A helical minibinder against an archaeal MoaD/ThiS family protein

A phenylalanine stands out from a loop of the target, a MoaD/ThiS family protein from a Euryarchaeota archaeon. Around it lie nonpolar side chains, charged and polar groups, and the start of the protein's tail. The binder has 77 residues and three helices. All structures and binding outcomes here are computed, and none has been checked by experiment.

Target sequence: MGMNKLKFTLKLFASFREAFGNSSVEYEMPEGSTAGDLVEEVLTTFPSLERFRGHVVVTINKQSVSPEIKVEEGDEVSILPPVSGG

Starting binder: SLEGMSVNELMDRMDELMEETDGDPEYFDRVLRLMRRFLEIAREARESGGTSEEELRRRLRELVREAEEIAEELANQ

Here is the predicted structure of the unmutated complex.
């Protein structure tokens, strides 16, 4: 259902920035969505990012959060890729 | 200075370095490694029964020093 949506700023780096085509986007999800829901949606949307499953860190308002933490309207959210050697 | 910064101020500084280095893979990897260590320290500081406050502060000071070195290198490019 798309009846109640929340909007937040999603900041993206490296391969995530490349996949989205922007370093920052306004993102919408159903009210009640979690950081884990966000990661799942992003990884399923962009197959090139699937290799990062289980290895990303989500921050909300500059603090790392576990997957069950809810995103709220107007949050600043980042998805940090794993450290790579190349 | 290191000792005068709140966790939020340090997070802001790390975030700025992440933005400045995105697009330069070698520098970005260095900053990302520091940011991940920093986020881990911040999380442990919020959890009860974890690593001692003294050890967390020492690790934090090391990370900030490393971040400042990266910032200095970038300013000298």

Each trial makes one or more replacements in the template, the best binder so far, and is judged against it.

The first trial is L39F, in the binder's second helix, where leucine rests on the target's T59 and S64. The variant is predicted to bind worse. Phenylalanine keeps these partners and reaches target V57, Q63 and L80 too, so the ring may be crowding a space that leucine fits.

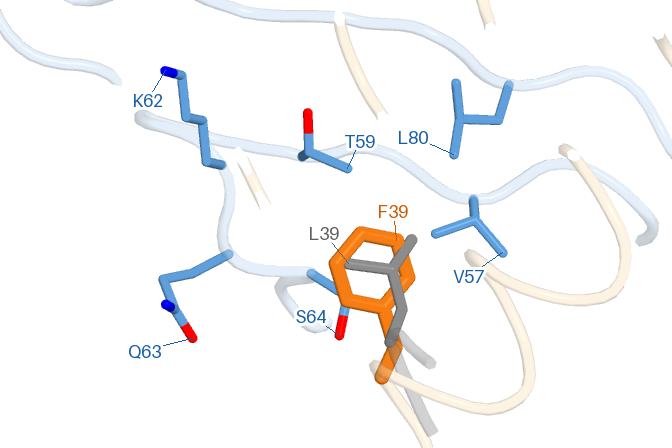
L39F beside target V57, T59, S64 and L80, with the old side chain gray, the new one orange and target residues blue. Throughout, dashed lines are the polar contacts of just the one model drawn; only those that persist from model to model count as bonds in the text.

Next, D22M is paired with L32K. D22, in the binder's first helix, lies against target F13 and R17, forms a salt bridge with R17 and hydrogen-bonds to the A14 backbone. L32, in the second, touches target P81 and V83. Predicted binding is far worse, and no reliable complex emerges. Losing the carboxylate or placing a charge against nonpolar residues could each be responsible.

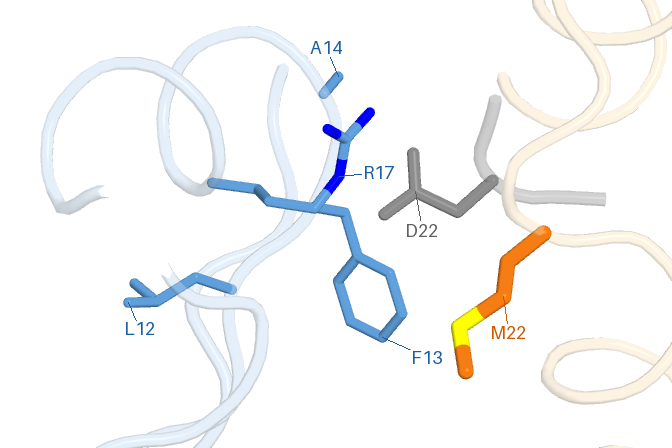
D22M near target F13, A14 and R17, with the variant laid onto the template's pose.

R46L changes a second-helix arginine that only grazes target Q63 and S64. This variant is predicted to bind far worse and has no dependable pose. Such faint contacts do not explain so large a loss.

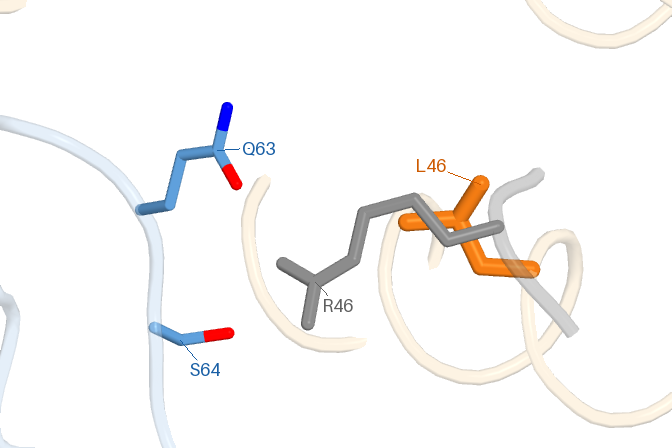
R46L near target Q63 and S64, with the variant laid onto the template's pose.

D15E lengthens a first-helix acid that pairs with target K11 and K62 and sits near the like-charged E76. Predicted binding is essentially unchanged. Glutamate keeps the same partners, which suggests that the flexible lysines accommodate either length.

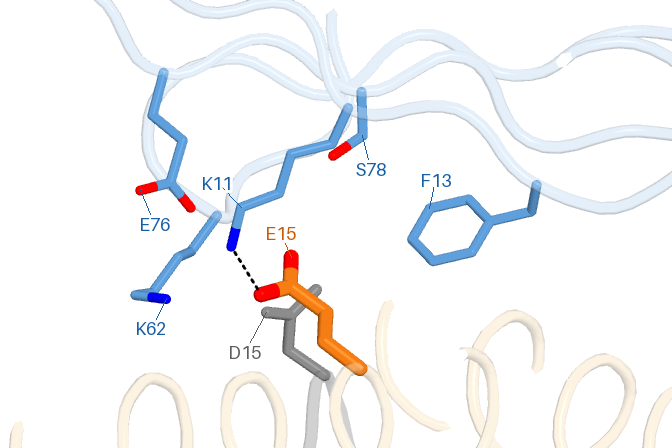
D15E among target K11, K62 and E76.

D22S and F28Y are tried together. Binder D22 engages target F13, A14 and R17, while F28, in the second helix, nestles against F13, A14 and P81. The pair is predicted to bind far worse, with no trustworthy placement on the target. Serine cannot make the salt bridge, and tyrosine brings a hydroxyl to a nonpolar contact, but their effects cannot be separated.

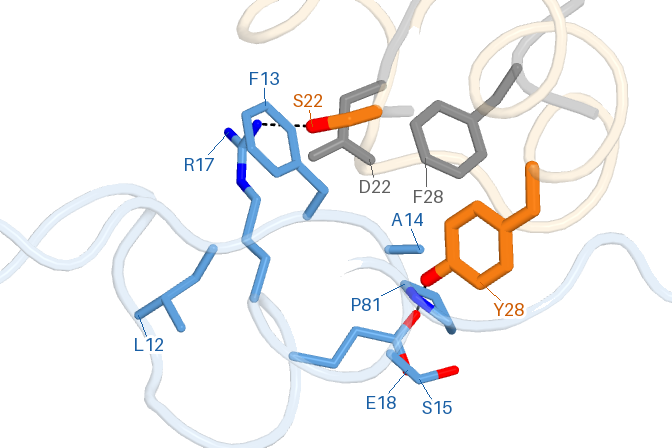
D22S and F28Y around target F13, A14, R17 and P81.

M18W replaces a first-helix methionine that leans on target F13. The prediction is for far worse binding, and the pose is uncertain. A rigid indole probably cannot fit where the slender, flexible methionine lies.

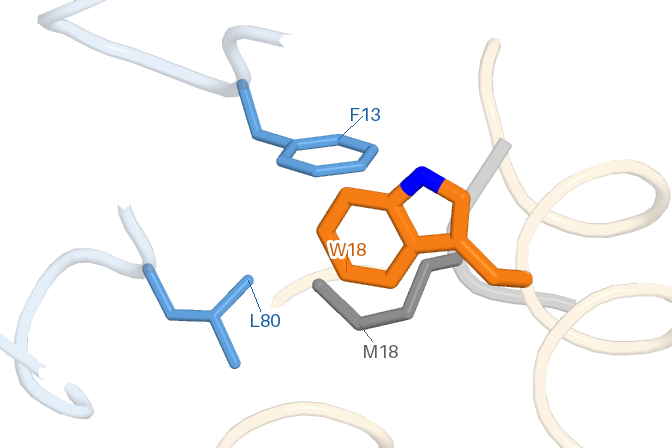
M18W near target F13 and L80, with the variant laid onto the template's pose.

E19D shortens a first-helix glutamate that forms a salt bridge with target K11. The binder is now predicted to bind worse. Aspartate pairs with target R17 instead, and binder D22 loses its contact with F13. The shorter acid may disturb its neighbor by competing for the same arginine.

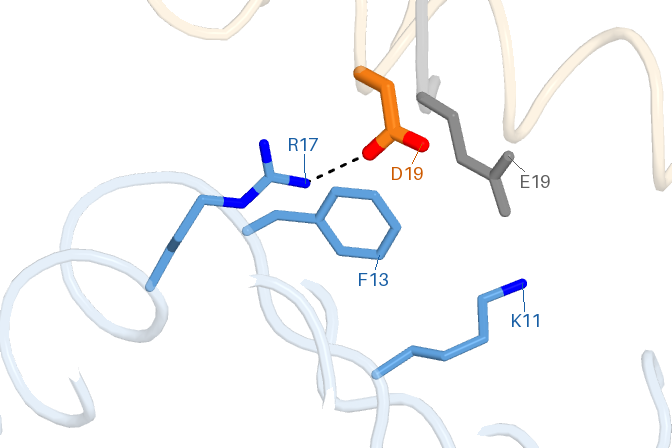
E19D with target K11, F13 and R17.

R59Q lies in the binder's third helix, where the arginine has no lasting contact with the target. The variant is predicted to bind far better and becomes the template. Glutamine makes no steady contact either, but binder D22 gains a backbone hydrogen bond to target R17, and binder D29 bonds to the target's S84 backbone. The latter also appears with D15E and E19D, so it is hardly a sufficient explanation. The effect is presumably indirect, perhaps through the binder's fold or net charge.

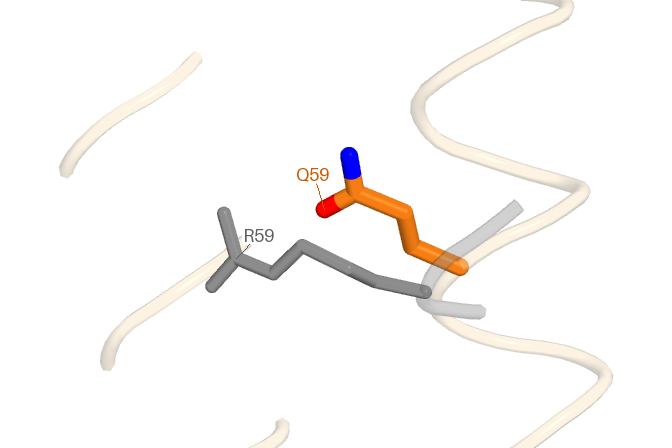
R59Q, with the old binder laid onto the new pose and no target residue close enough to draw.

R36F replaces a second-helix arginine that lies on target V57 and hydrogen-bonds to the backbone of H55, L80 and P81. Binding is predicted to be far worse. The ring settles against target V57, L80 and V83 but cannot make those bonds, and binder D22 loses its backbone bond to R17. The new packing apparently fails to repay the polar losses.

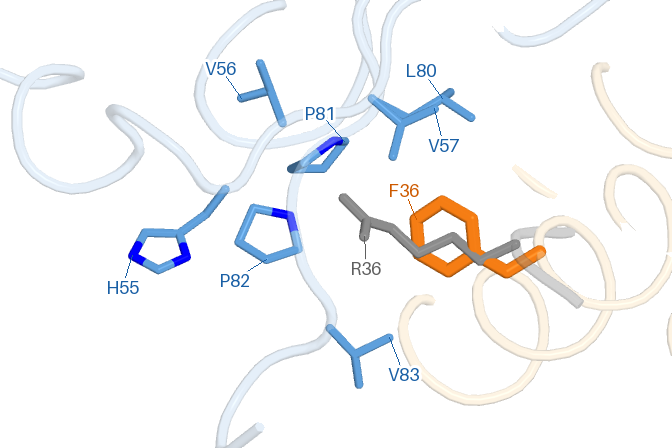
R36F with target H55, V57, L80, P81 and V83.

L32W enlarges the binder leucine that here touches target L80, P81 and V83. It is predicted to bind far worse. Tryptophan reaches target V57 and bonds to the P81 backbone, but binder R36 loses its bonds to H55 and L80, and D22 its backbone bond to R17. The bulky ring seems to intrude on the arginine's space.

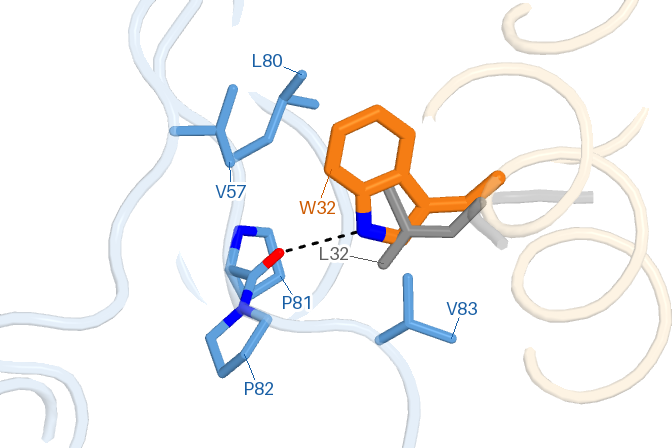
L32W against target V57, L80, P81 and V83.

The next trial combines R36F with A42Q. Binder R36 holds the target backbone at H55, L80 and P81, whereas A42, farther along the same helix, makes no steady contact. Together they are predicted to bind better, and both enter the template. F36 again meets target V57, L80 and V83, and Q42 hydrogen-bonds to the target's K62 backbone. Since R36F alone fares badly on the same template, the glutamine makes the difference, probably by anchoring a further stretch of the helix. A42Q is not tested alone, so whether phenylalanine contributes to the gain remains open.

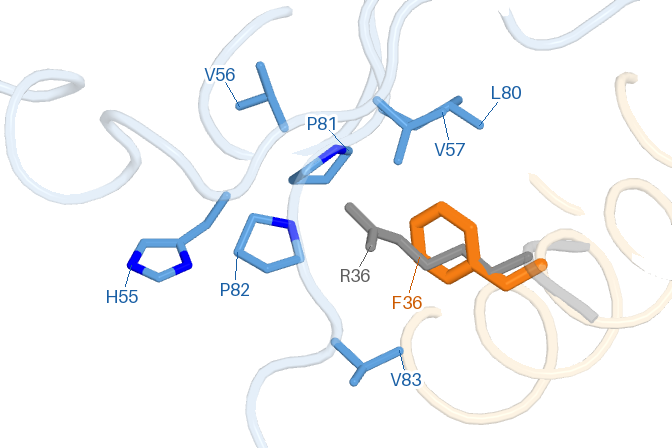
R36F, one of this trial's replacements, beside target H55, V57, L80, P81 and V83.

D22V is a lone replacement of the binder aspartate that meets target F13, A14 and R17. Predicted binding becomes far worse, and no convincing pose is found. Valine can form neither the salt bridge nor the side-chain hydrogen bond. Methionine and serine also lack the carboxylate, so its loss is a plausible common cause, though only this trial isolates the position.

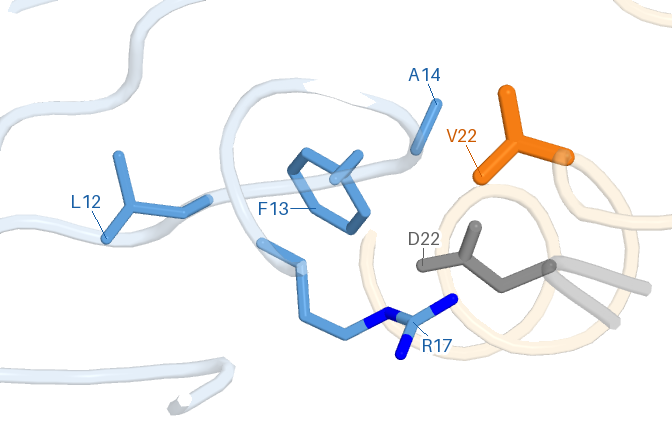
D22V near target F13, A14 and R17, with the variant laid onto the template's pose.

L32F and F36Y alter neighboring turns of the binder's second helix. L32 touches target P81 and V83, and F36 covers V57, L80 and V83. The combination is predicted to bind far worse. F32 spreads onto target L80 and P82, while Y36 loses L80 and binder D29 loses its packing against V83. Crowding at position 32 would agree with the tryptophan result, but the added hydroxyl may also be at fault.

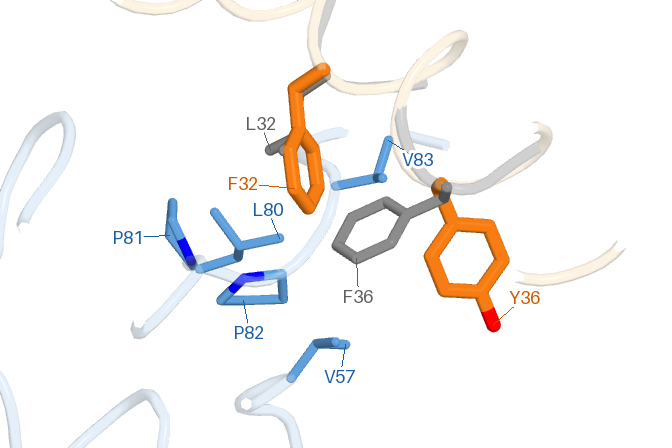
L32F and F36Y over target V57, L80, P81, P82 and V83.

R43K changes a second-helix arginine that just brushes target S64. Predicted binding stays about level. Lysine makes no persistent contact, and the exchange keeps the charge at a position that seems peripheral.

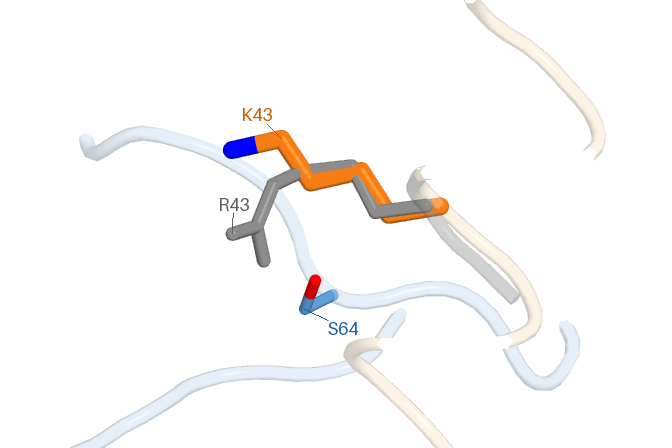
R43K near target S64.

M11F replaces a first-helix methionine lying against target K62. The variant is predicted to bind better and is the new template. Phenylalanine keeps that contact, while binder D12, M18 and L39 gain packing against target K62, L80 and S64, respectively. A flat ring suits the hydrocarbon stem of a lysine and may seat both helices more snugly.

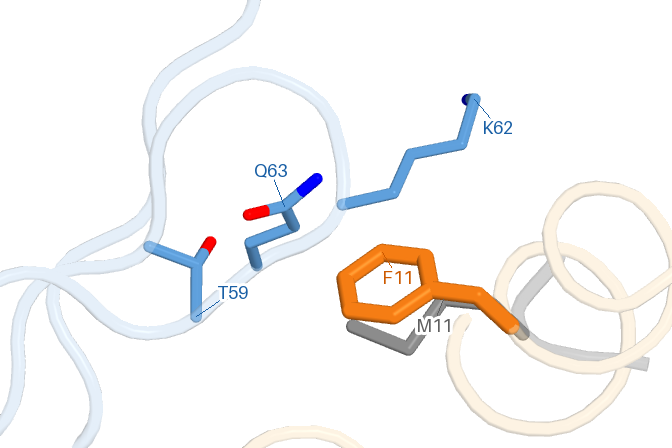
M11F beside target T59, K62 and Q63.

S1P alters the binder's first residue, a loop serine with no regular target partner. There is no appreciable change in predicted binding. Proline also stays out of the interface, so its rigidity probably matters little here.

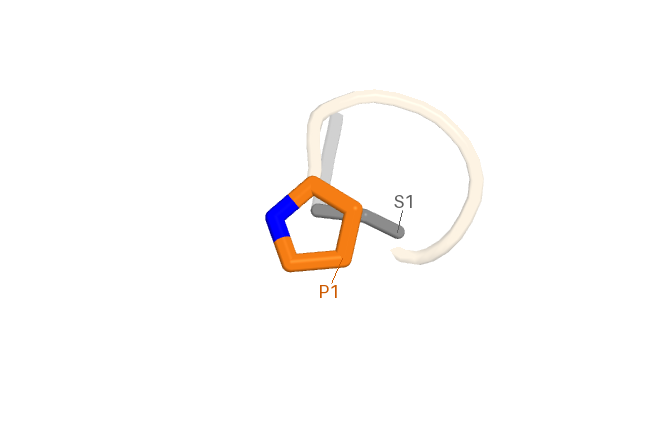
S1P, with no target residue close enough to draw.

D12N removes the charge from a first-helix aspartate that packs and pairs with target K62 but lies near E76. The variant is predicted to bind about as well as the template. Asparagine keeps the packing and hydrogen-bonds to K62. Relief of repulsion from E76 may offset the lost salt bridge.

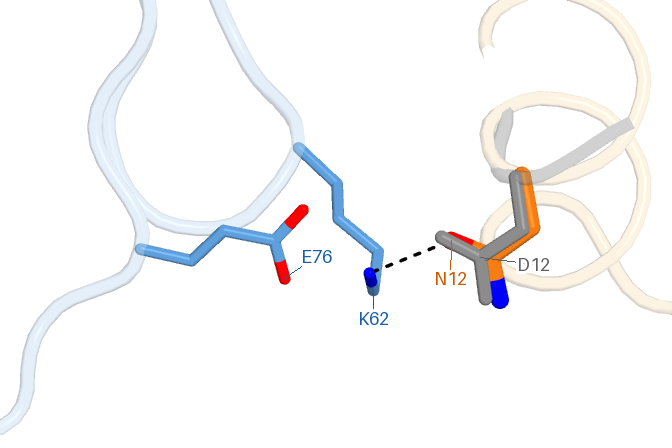
D12N with target K62 and E76.

E19Q accompanies F28I. In this template binder E19 only skims target F13, while F28 sits against F13, A14 and P81. Far worse binding is predicted. Q19 grazes target R17 and S23, and I28 retains only a faint touch on A14. Binder D15 and M35 move onto F13 as D22 leaves it. Losing the aromatic ring is a likely cause of this rearrangement, although the lost charge may share the blame.

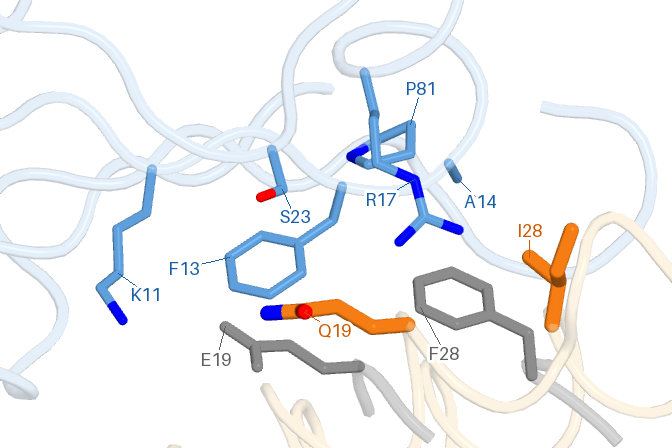
F28I and E19Q near target F13, A14, R17, S23 and P81.

I70V trims a third-helix isoleucine that has no steady contact with the target. Predicted binding is much the same. Valine makes no such contact either, and the binder appears to tolerate the missing carbon.

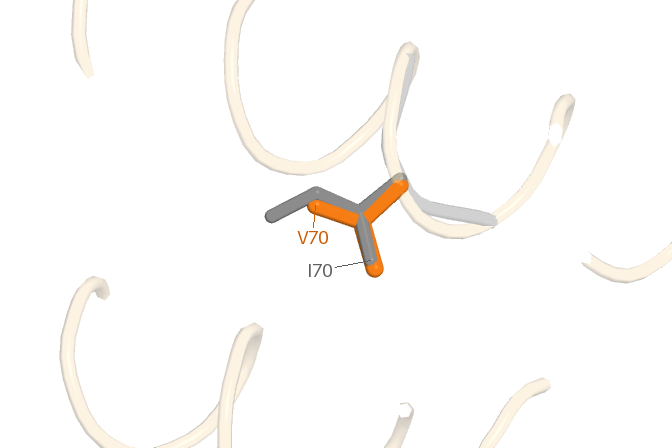
I70V, with no target residue close enough to draw.

The best design overall carries M11F, R36F, A42Q and R59Q. Its modelled interface is confident, and it is predicted to bind far better than the starting binder.

Final binder: SLEGMSVNELFDRMDELMEETDGDPEYFDRVLRLMFRFLEIQREARESGGTSEEELRRQLRELVREAEEIAEELANQ

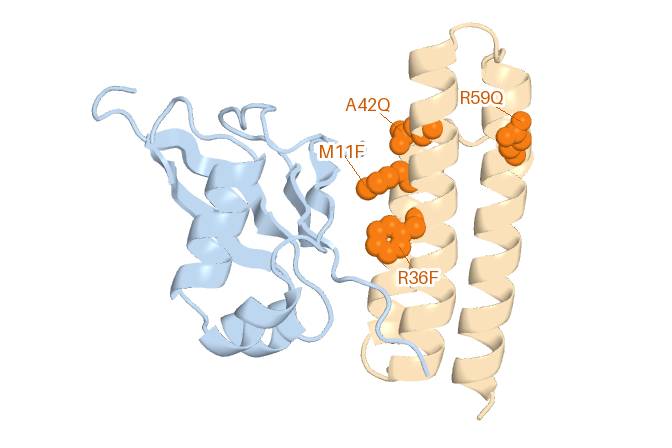
The whole final complex, with the target pale blue, the binder pale orange and the side chains that differ from the start as orange spheres.

Around the target's F13 loop, the predictions favor an aspartate at binder position 22, which engages R17 and the A14 backbone, flanked by a flexible methionine at 18 and phenylalanine at 28. Over target V57, L80, P81 and V83, they favor leucine at 32 and either arginine at 36 or phenylalanine there accompanied by glutamine at 42. Binder D29 bonds to the tail at S84 and G85, and L39 covers target T59 and S64.

Near target K11, K62 and Q63, the predictions favor a ring at binder position 11, an acid at 15, aspartate or asparagine at 12, glutamine at 42 and the retained R46. Away from the interface, they prefer glutamine to arginine at 59. They argue against larger aromatic side chains at 18, 32 and 39, against shortening E19, and against giving up the carboxylate at 22, since a side chain that touches more of this target is often predicted to bind worse when it unsettles its neighbors or costs a polar anchor.